Mutating a minibinder against PyrR

The starting design was a 72-residue minibinder that laid two helices across a mostly helical face of the bifunctional protein PyrR.

Target sequence: MAHEIVDGSSMQRALTRITYEIIEQNKGVDNLVFVGIKTRGVYLAQRLAKRMEQLEGVKVPVGSLDITLYRDDRHQPDHHVEPTVNATDVDVDINDKHVILVDDVLYTGRTVRAALDALMDLGRPKRISLAVLVDRGHRELPIRPDFVGKNIPTSNSETVHVAVEEYDGHEDISLENRK

Starting design: VERRRRRRSRSGRGRRRRRRRLRERYRPLAREYVRIRRENGDPERTEQLLERAIQIYRQLVRADDAAARDSR

In silico complex, binder last:
Amino acid sequence: MAHEIVDGSSMQRALTRITYEIIEQNKGVDNLVFVGIKTRGVYLAQRLAKRMEQLEGVKVPVGSLDITLYRDDRHQPDHHVEPTVNATDVDVDINDKHVILVDDVLYTGRTVRAALDALMDLGRPKRISLAVLVDRGHRELPIRPDFVGKNIPTSNSETVHVAVEEYDGHEDISLENRK
Amino acid sequence: VERRRRRRSRSGRGRRRRRRRLRERYRPLAREYVRIRRENGDPERTEQLLERAIQIYRQLVRADDAAARDSR
């Protein structure tokens, strides 16, 4: 059974803070592009881009990546699920840009690794930074977020759910114990 | 007619001027917030700066919604 641990107001505050941090790291908004990992990463990326437009008066492009196929490939002898890219097309130009890759939850890092591979196949970004709403721990790769909304340490039996109004019809971060 | 045109023009200029003022206020707060965080500065001051910057952001949201309607 899942229970709320972060309400929508706190999520909005975190996204605004991340927006400030990105603007200051980048020294403005020039050359920025957001790329969201479908599904919820795209909505979060759109929210960051909107905040950036409101704060700086500049529209920032938003692209998307679909990374789901390897999770459905249960025929592999490997007991670890390895994410892959469903689509090889990001809807924006990433060449010579500072790409902000956006996801809702950072877990093992394998989804981010797949997204990084896809970005490098599609173009030549000048820099890629990672923004996640939740870092739940349990990294299995040397991949760290550059921008984090909430650090929510979890056990192996727990799952973090991010709900966004655009897709889920409600807004919170909840924690579910599978046991 | 003349009165309607003047109201629309003044309304648009006023909203753009207010947004510019808000941006000028938020930027030094956000810059200082990030600087102090990066330097592991006083957490209480860091939180105060963030809260002030967020209040200004919320004012920008209200102003931006009005501007978006005018631009359509």

At the center, binder Tyr26, Ala30, Leu50 and Ala53 surrounded target Tyr20, while binder Tyr57 and Leu60 rested on target Leu55. Salt bridges to target Arg13, Glu21, Glu24 and Glu56 ringed this core. All structures and binding changes described here were computed, not measured in a laboratory. Each mutant was built from and compared with the working design, the best one so far.

1. R23F replaced a binder arginine that lay against target Leu55 and Glu56 and hydrogen-bonded to the backbone of Gln54 and Leu55. Predicted binding was severely impaired. No reliable complex emerged, perhaps because phenylalanine cannot donate those hydrogen bonds.

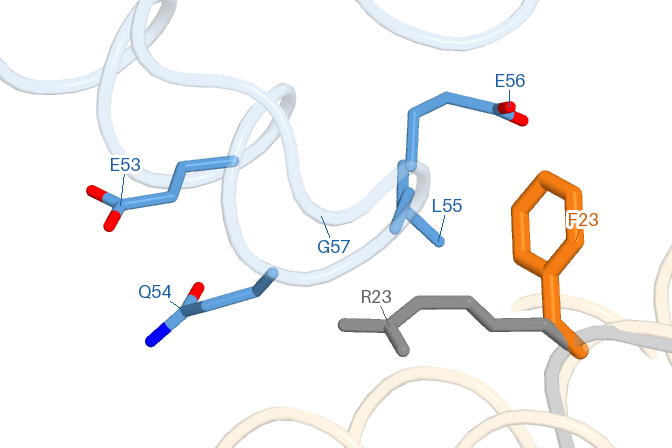
R23F laid onto the earlier pose near target Gln54, Leu55 and Glu56, with the old side chain gray, the new one orange and target residues blue. Only one of the repeated predictions is pictured each time, with dashes for its possible hydrogen bonds; the discussion ignores those that don't recur across predictions.

2. R27Y changed the binder arginine that formed a salt bridge with target Glu56. The predicted affinity trailed far behind the working design's. The model could not place this mutant with confidence, suggesting that a neutral ring was a poor substitute for the charge pair.

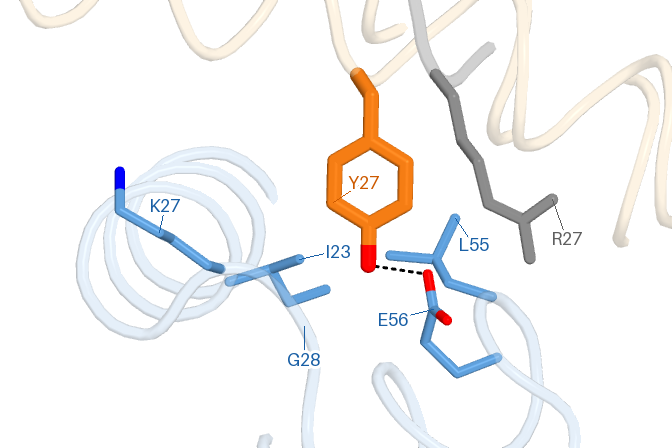
R27Y beside target Ile23, Leu55 and Glu56.

3. Y57H altered a binder tyrosine that touched target Thr16, Arg51, Gln54 and Leu55 and hydrogen-bonded to Gln54. The mutation made for a better predicted binder, which became the working design. Histidine kept the hydrogen bond and the contacts with Arg51 and Leu55, while binder Val34 reached target Tyr20 and binder Val61 reached target Gln54. The smaller polar ring may have let the helices settle closer.

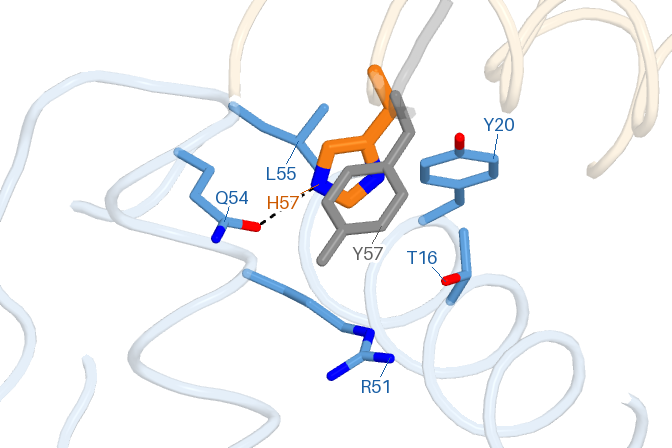
Y57H among target Thr16, Tyr20, Arg51, Gln54 and Leu55.

4. Y26W and Y33F came together. Binder Tyr26 had rested on target Tyr20 and Leu55, and binder Tyr33 on target Arg17. This mutant was predicted to bind more strongly and became the working design. Trp26 kept both contacts and added target Ile23, Phe33 stayed on Arg17, and binder His57 gained a hydrogen bond to Tyr20. The larger indole plausibly covered more hydrophobic surface, though neither mutation was tested alone.

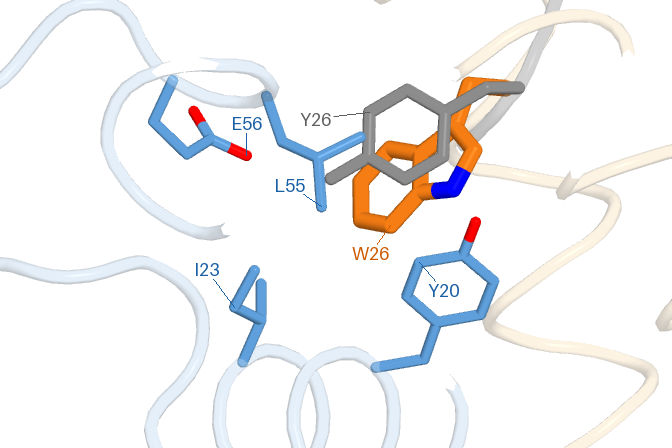
Y26W with target Tyr20, Ile23, Leu55 and Glu56.

5. L50E put an acid in place of a binder leucine that contacted target Arg13 and Tyr20. The mutant ranked below the working design in predicted binding. Glu50 formed a salt bridge with target Arg17 but left Tyr20, and binder Arg27 lost its bridge to target Glu56. The new charge pair apparently did not repay those losses.

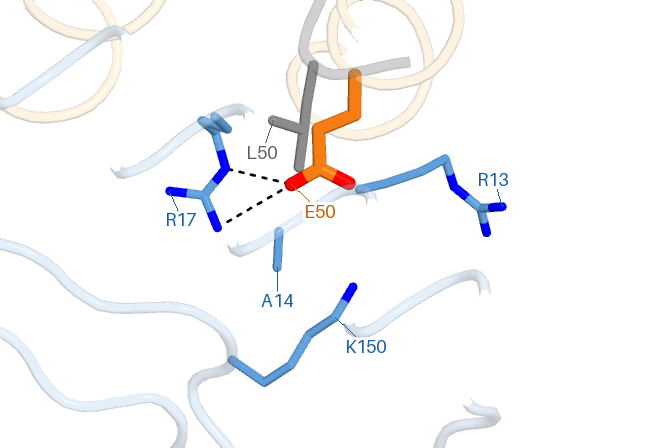
L50E near target Arg13 and Arg17, with the old binder laid onto the new pose.

6. R38G and A53V changed binder Arg38, which only grazed target Glu24, and binder Ala53, which sat against target Tyr20. Modelled binding was badly impaired, with no trustworthy pose. Glycine could have loosened the first helix, or valine could have crowded Tyr20; this mutant could not distinguish the two.

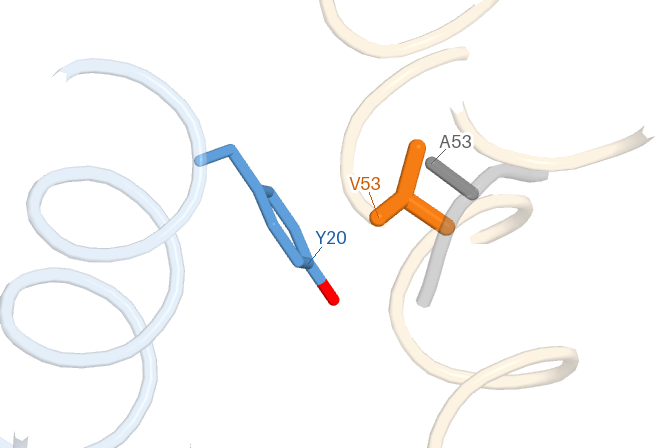
A53V next to target Tyr20.

7. L60I and D70L altered binder Leu60, which lay on target Leu55, and binder Asp70, which had no lasting target contact. The predicted affinity roughly equalled that of the working design, which was retained. Ile60 only brushed target Gln54 and Leu55, and Leu70 made no steady contact, so close packing at position 60 seemed dispensable.

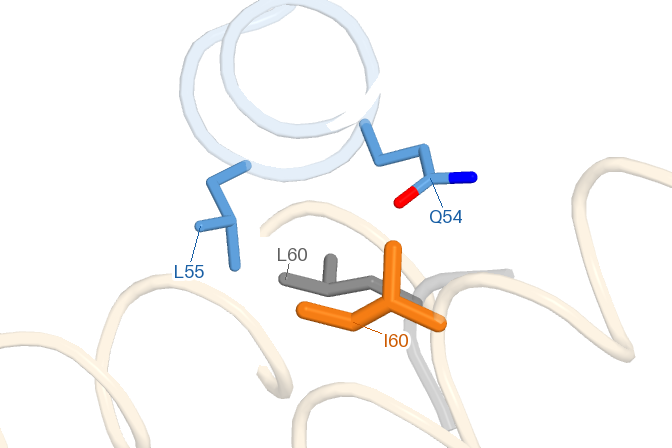
L60I beside target Gln54 and Leu55.

8. A53V, now alone, enlarged the binder alanine facing target Tyr20. The result was a far inferior predicted binder. Val53 still touched Tyr20, but binder Ala30 and His57 lost their packing against it, and binder Ile54 left target Thr16. The branched side chain probably wedged the surfaces apart, which could also account for mutant 6.

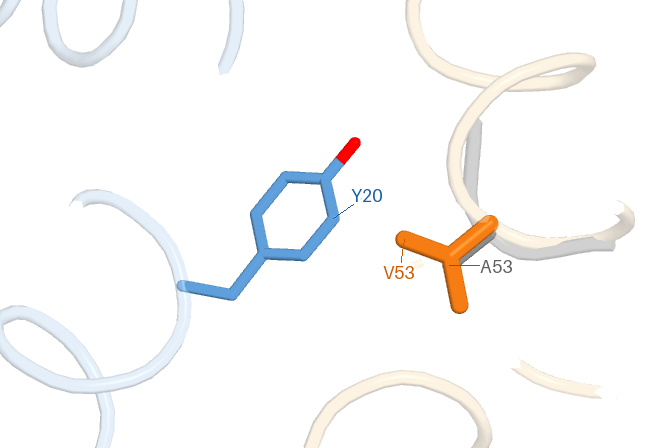
A53V against target Tyr20.

9. A30G and R31K changed binder Ala30, which touched target Tyr20, and binder Arg31, which lay along target Glu24 in a salt bridge. This mutant was expected to bind much less strongly. Gly30 had no steady contact, and Lys31 scarcely reached Glu24 despite keeping the charge. Either loss, or glycine's weak helix propensity, could have been responsible.

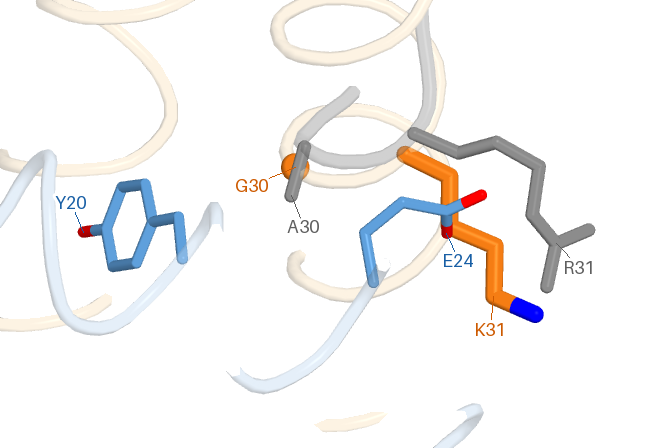
A30G and R31K with target Tyr20 and Glu24.

10. R38K swapped the binder arginine at the fringe of target Glu24. The mutant ranked alongside the working design in predicted binding and was not adopted. Lys38 made no persistent contact, suggesting that this position contributed little in that pose.

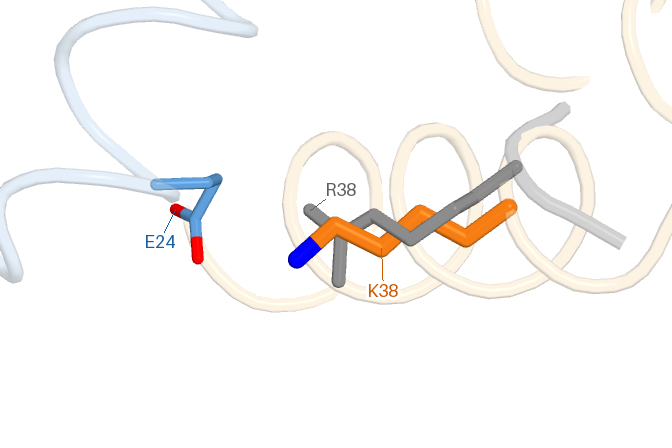
R38K near target Glu24.

11. R38I and D64S replaced binder Arg38 and Asp64, which lightly touched target Glu24 and Gln54, respectively. Predicted binding was essentially preserved, and the working design stayed. Neither new residue engaged the target steadily, so neither charge appeared necessary.

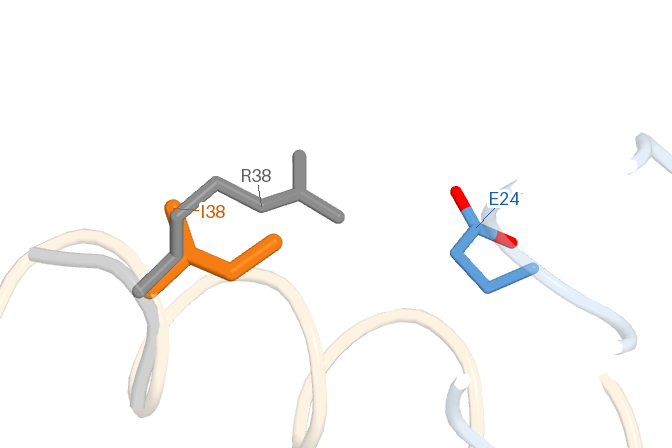
R38I near target Glu24.

12. R19N and E51Y changed binder Arg19, which had no stable target contact, and binder Glu51, which formed a salt bridge with target Arg13. The computed affinity fell far short of the working design's, and the pose was uncertain. Loss of the bridge was the more obvious explanation, but the mutations were not separated.

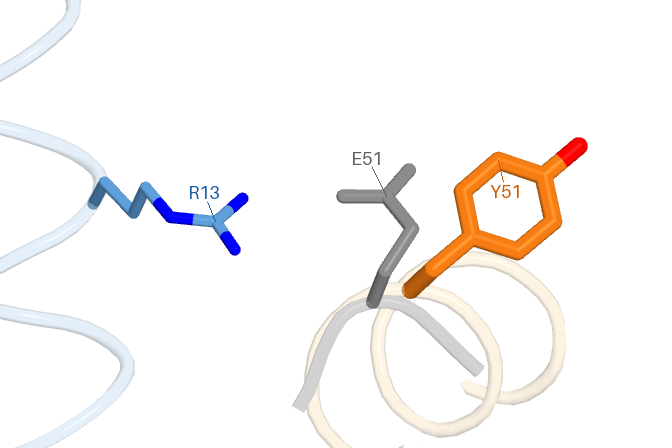
E51Y laid onto the earlier pose beside target Arg13.

13. R23L and L50D altered binder Arg23, which lay against target Leu55 and Glu56, and binder Leu50, which contacted target Arg13 and Tyr20. The pair made the binder far inferior in prediction. Leu23 held only Leu55, Asp50 traded Tyr20 for a salt bridge with target Arg17, and binder Arg31 lost its bridge to target Glu24. Both mutations may have hurt, as mutants 1 and 5 would suggest.

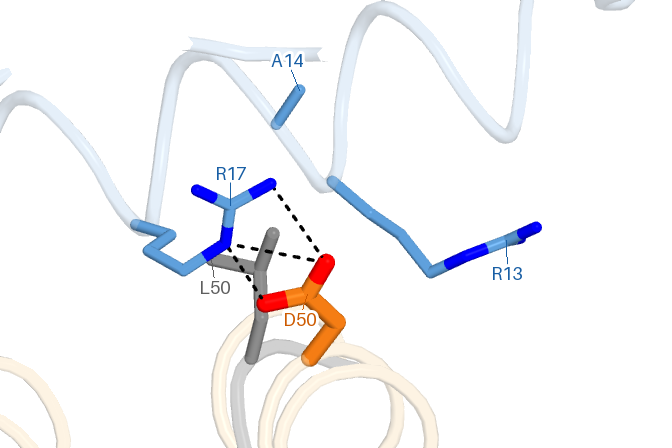
L50D near target Arg13 and Arg17, with the old binder laid onto the new pose.

14. H57F and L60I came next. Binder His57 had hydrogen-bonded to target Tyr20 and Gln54 and touched Tyr20, Arg51 and Leu55, while binder Leu60 lay on Leu55. The mutant was predicted to bind far less strongly and found no dependable pose. Since L60I had been tolerated in mutant 7, suspicion fell on phenylalanine, which lacks the hydrogen-bonding groups of histidine and tyrosine.

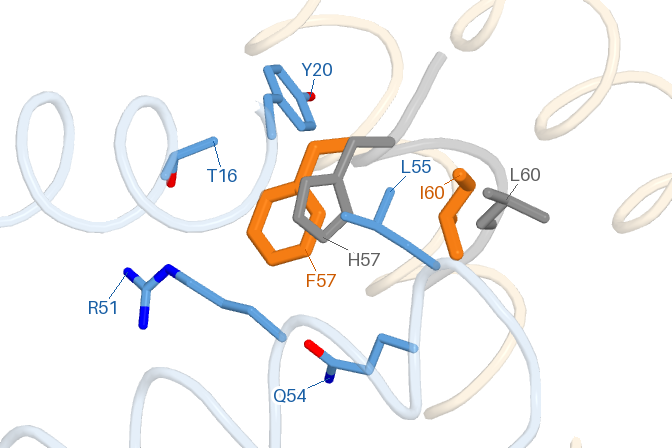
H57F and L60I among target Tyr20, Arg51, Gln54 and Leu55.

15. R37Y and D64V changed binder Arg37, which paired with target Glu21 but also pressed against the like-charged target Arg17, and binder Asp64, which skimmed target Gln54. The mutant ranked above the working design in predicted binding and replaced it. Tyr37 lay against Arg17 and Glu21 and hydrogen-bonded to Arg17, while binder Arg38 took over the Glu21 salt bridge. Val64 had no steady contact, so relief of charge repulsion was the likelier, though unproven, cause.

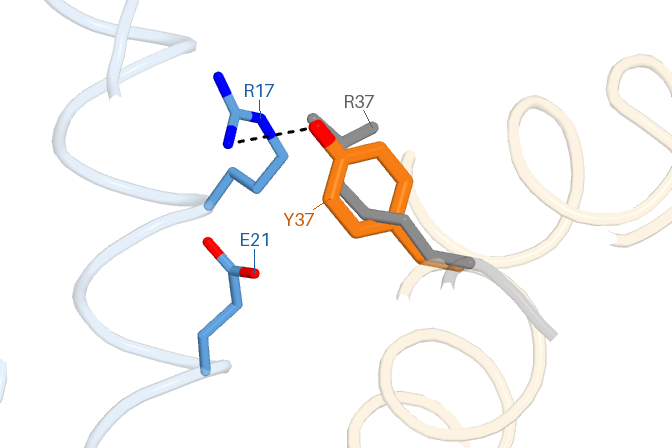
R37Y with target Arg17 and Glu21.

That mutant was the best overall. It carried Y26W, Y33F, R37Y, Y57H and D64V, had a confidently modelled interface, and was predicted to bind far better than the starting design.

Final design: VERRRRRRSRSGRGRRRRRRRLRERWRPLAREFVRIYRENGDPERTEQLLERAIQIHRQLVRAVDAAARDSR

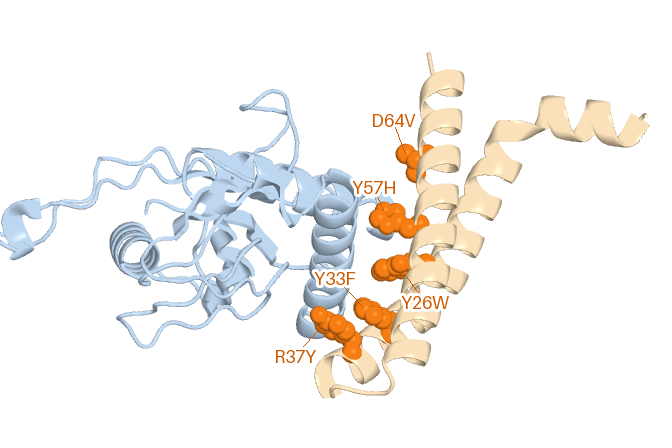
The final complex, with the target pale blue, the binder pale orange and side chains that differ from the start as orange spheres.

The predictions favored a close fit around target Tyr20 and Leu55: alanine at binder position 53 and probably 30, leucine at 50, a large aromatic at 26 and a small hydrogen-bonding ring at 57. Around this core, they favored keeping binder Arg23 by the target Leu55 backbone, binder Arg27 and Arg31 opposite target Glu56 and Glu24, and binder Glu51 opposite target Arg13. Neutral aromatics at binder positions 33 and 37 suited target Arg17, although the evidence for 26, 30, 31, 33, 37 and 51 came only from paired mutations. Binder positions 38, 60, 64 and 70 tolerated some change. The predictions argued against added bulk at 53, acids at 50, a purely nonpolar ring at 57 and stripping charge from 23, 27 or 51.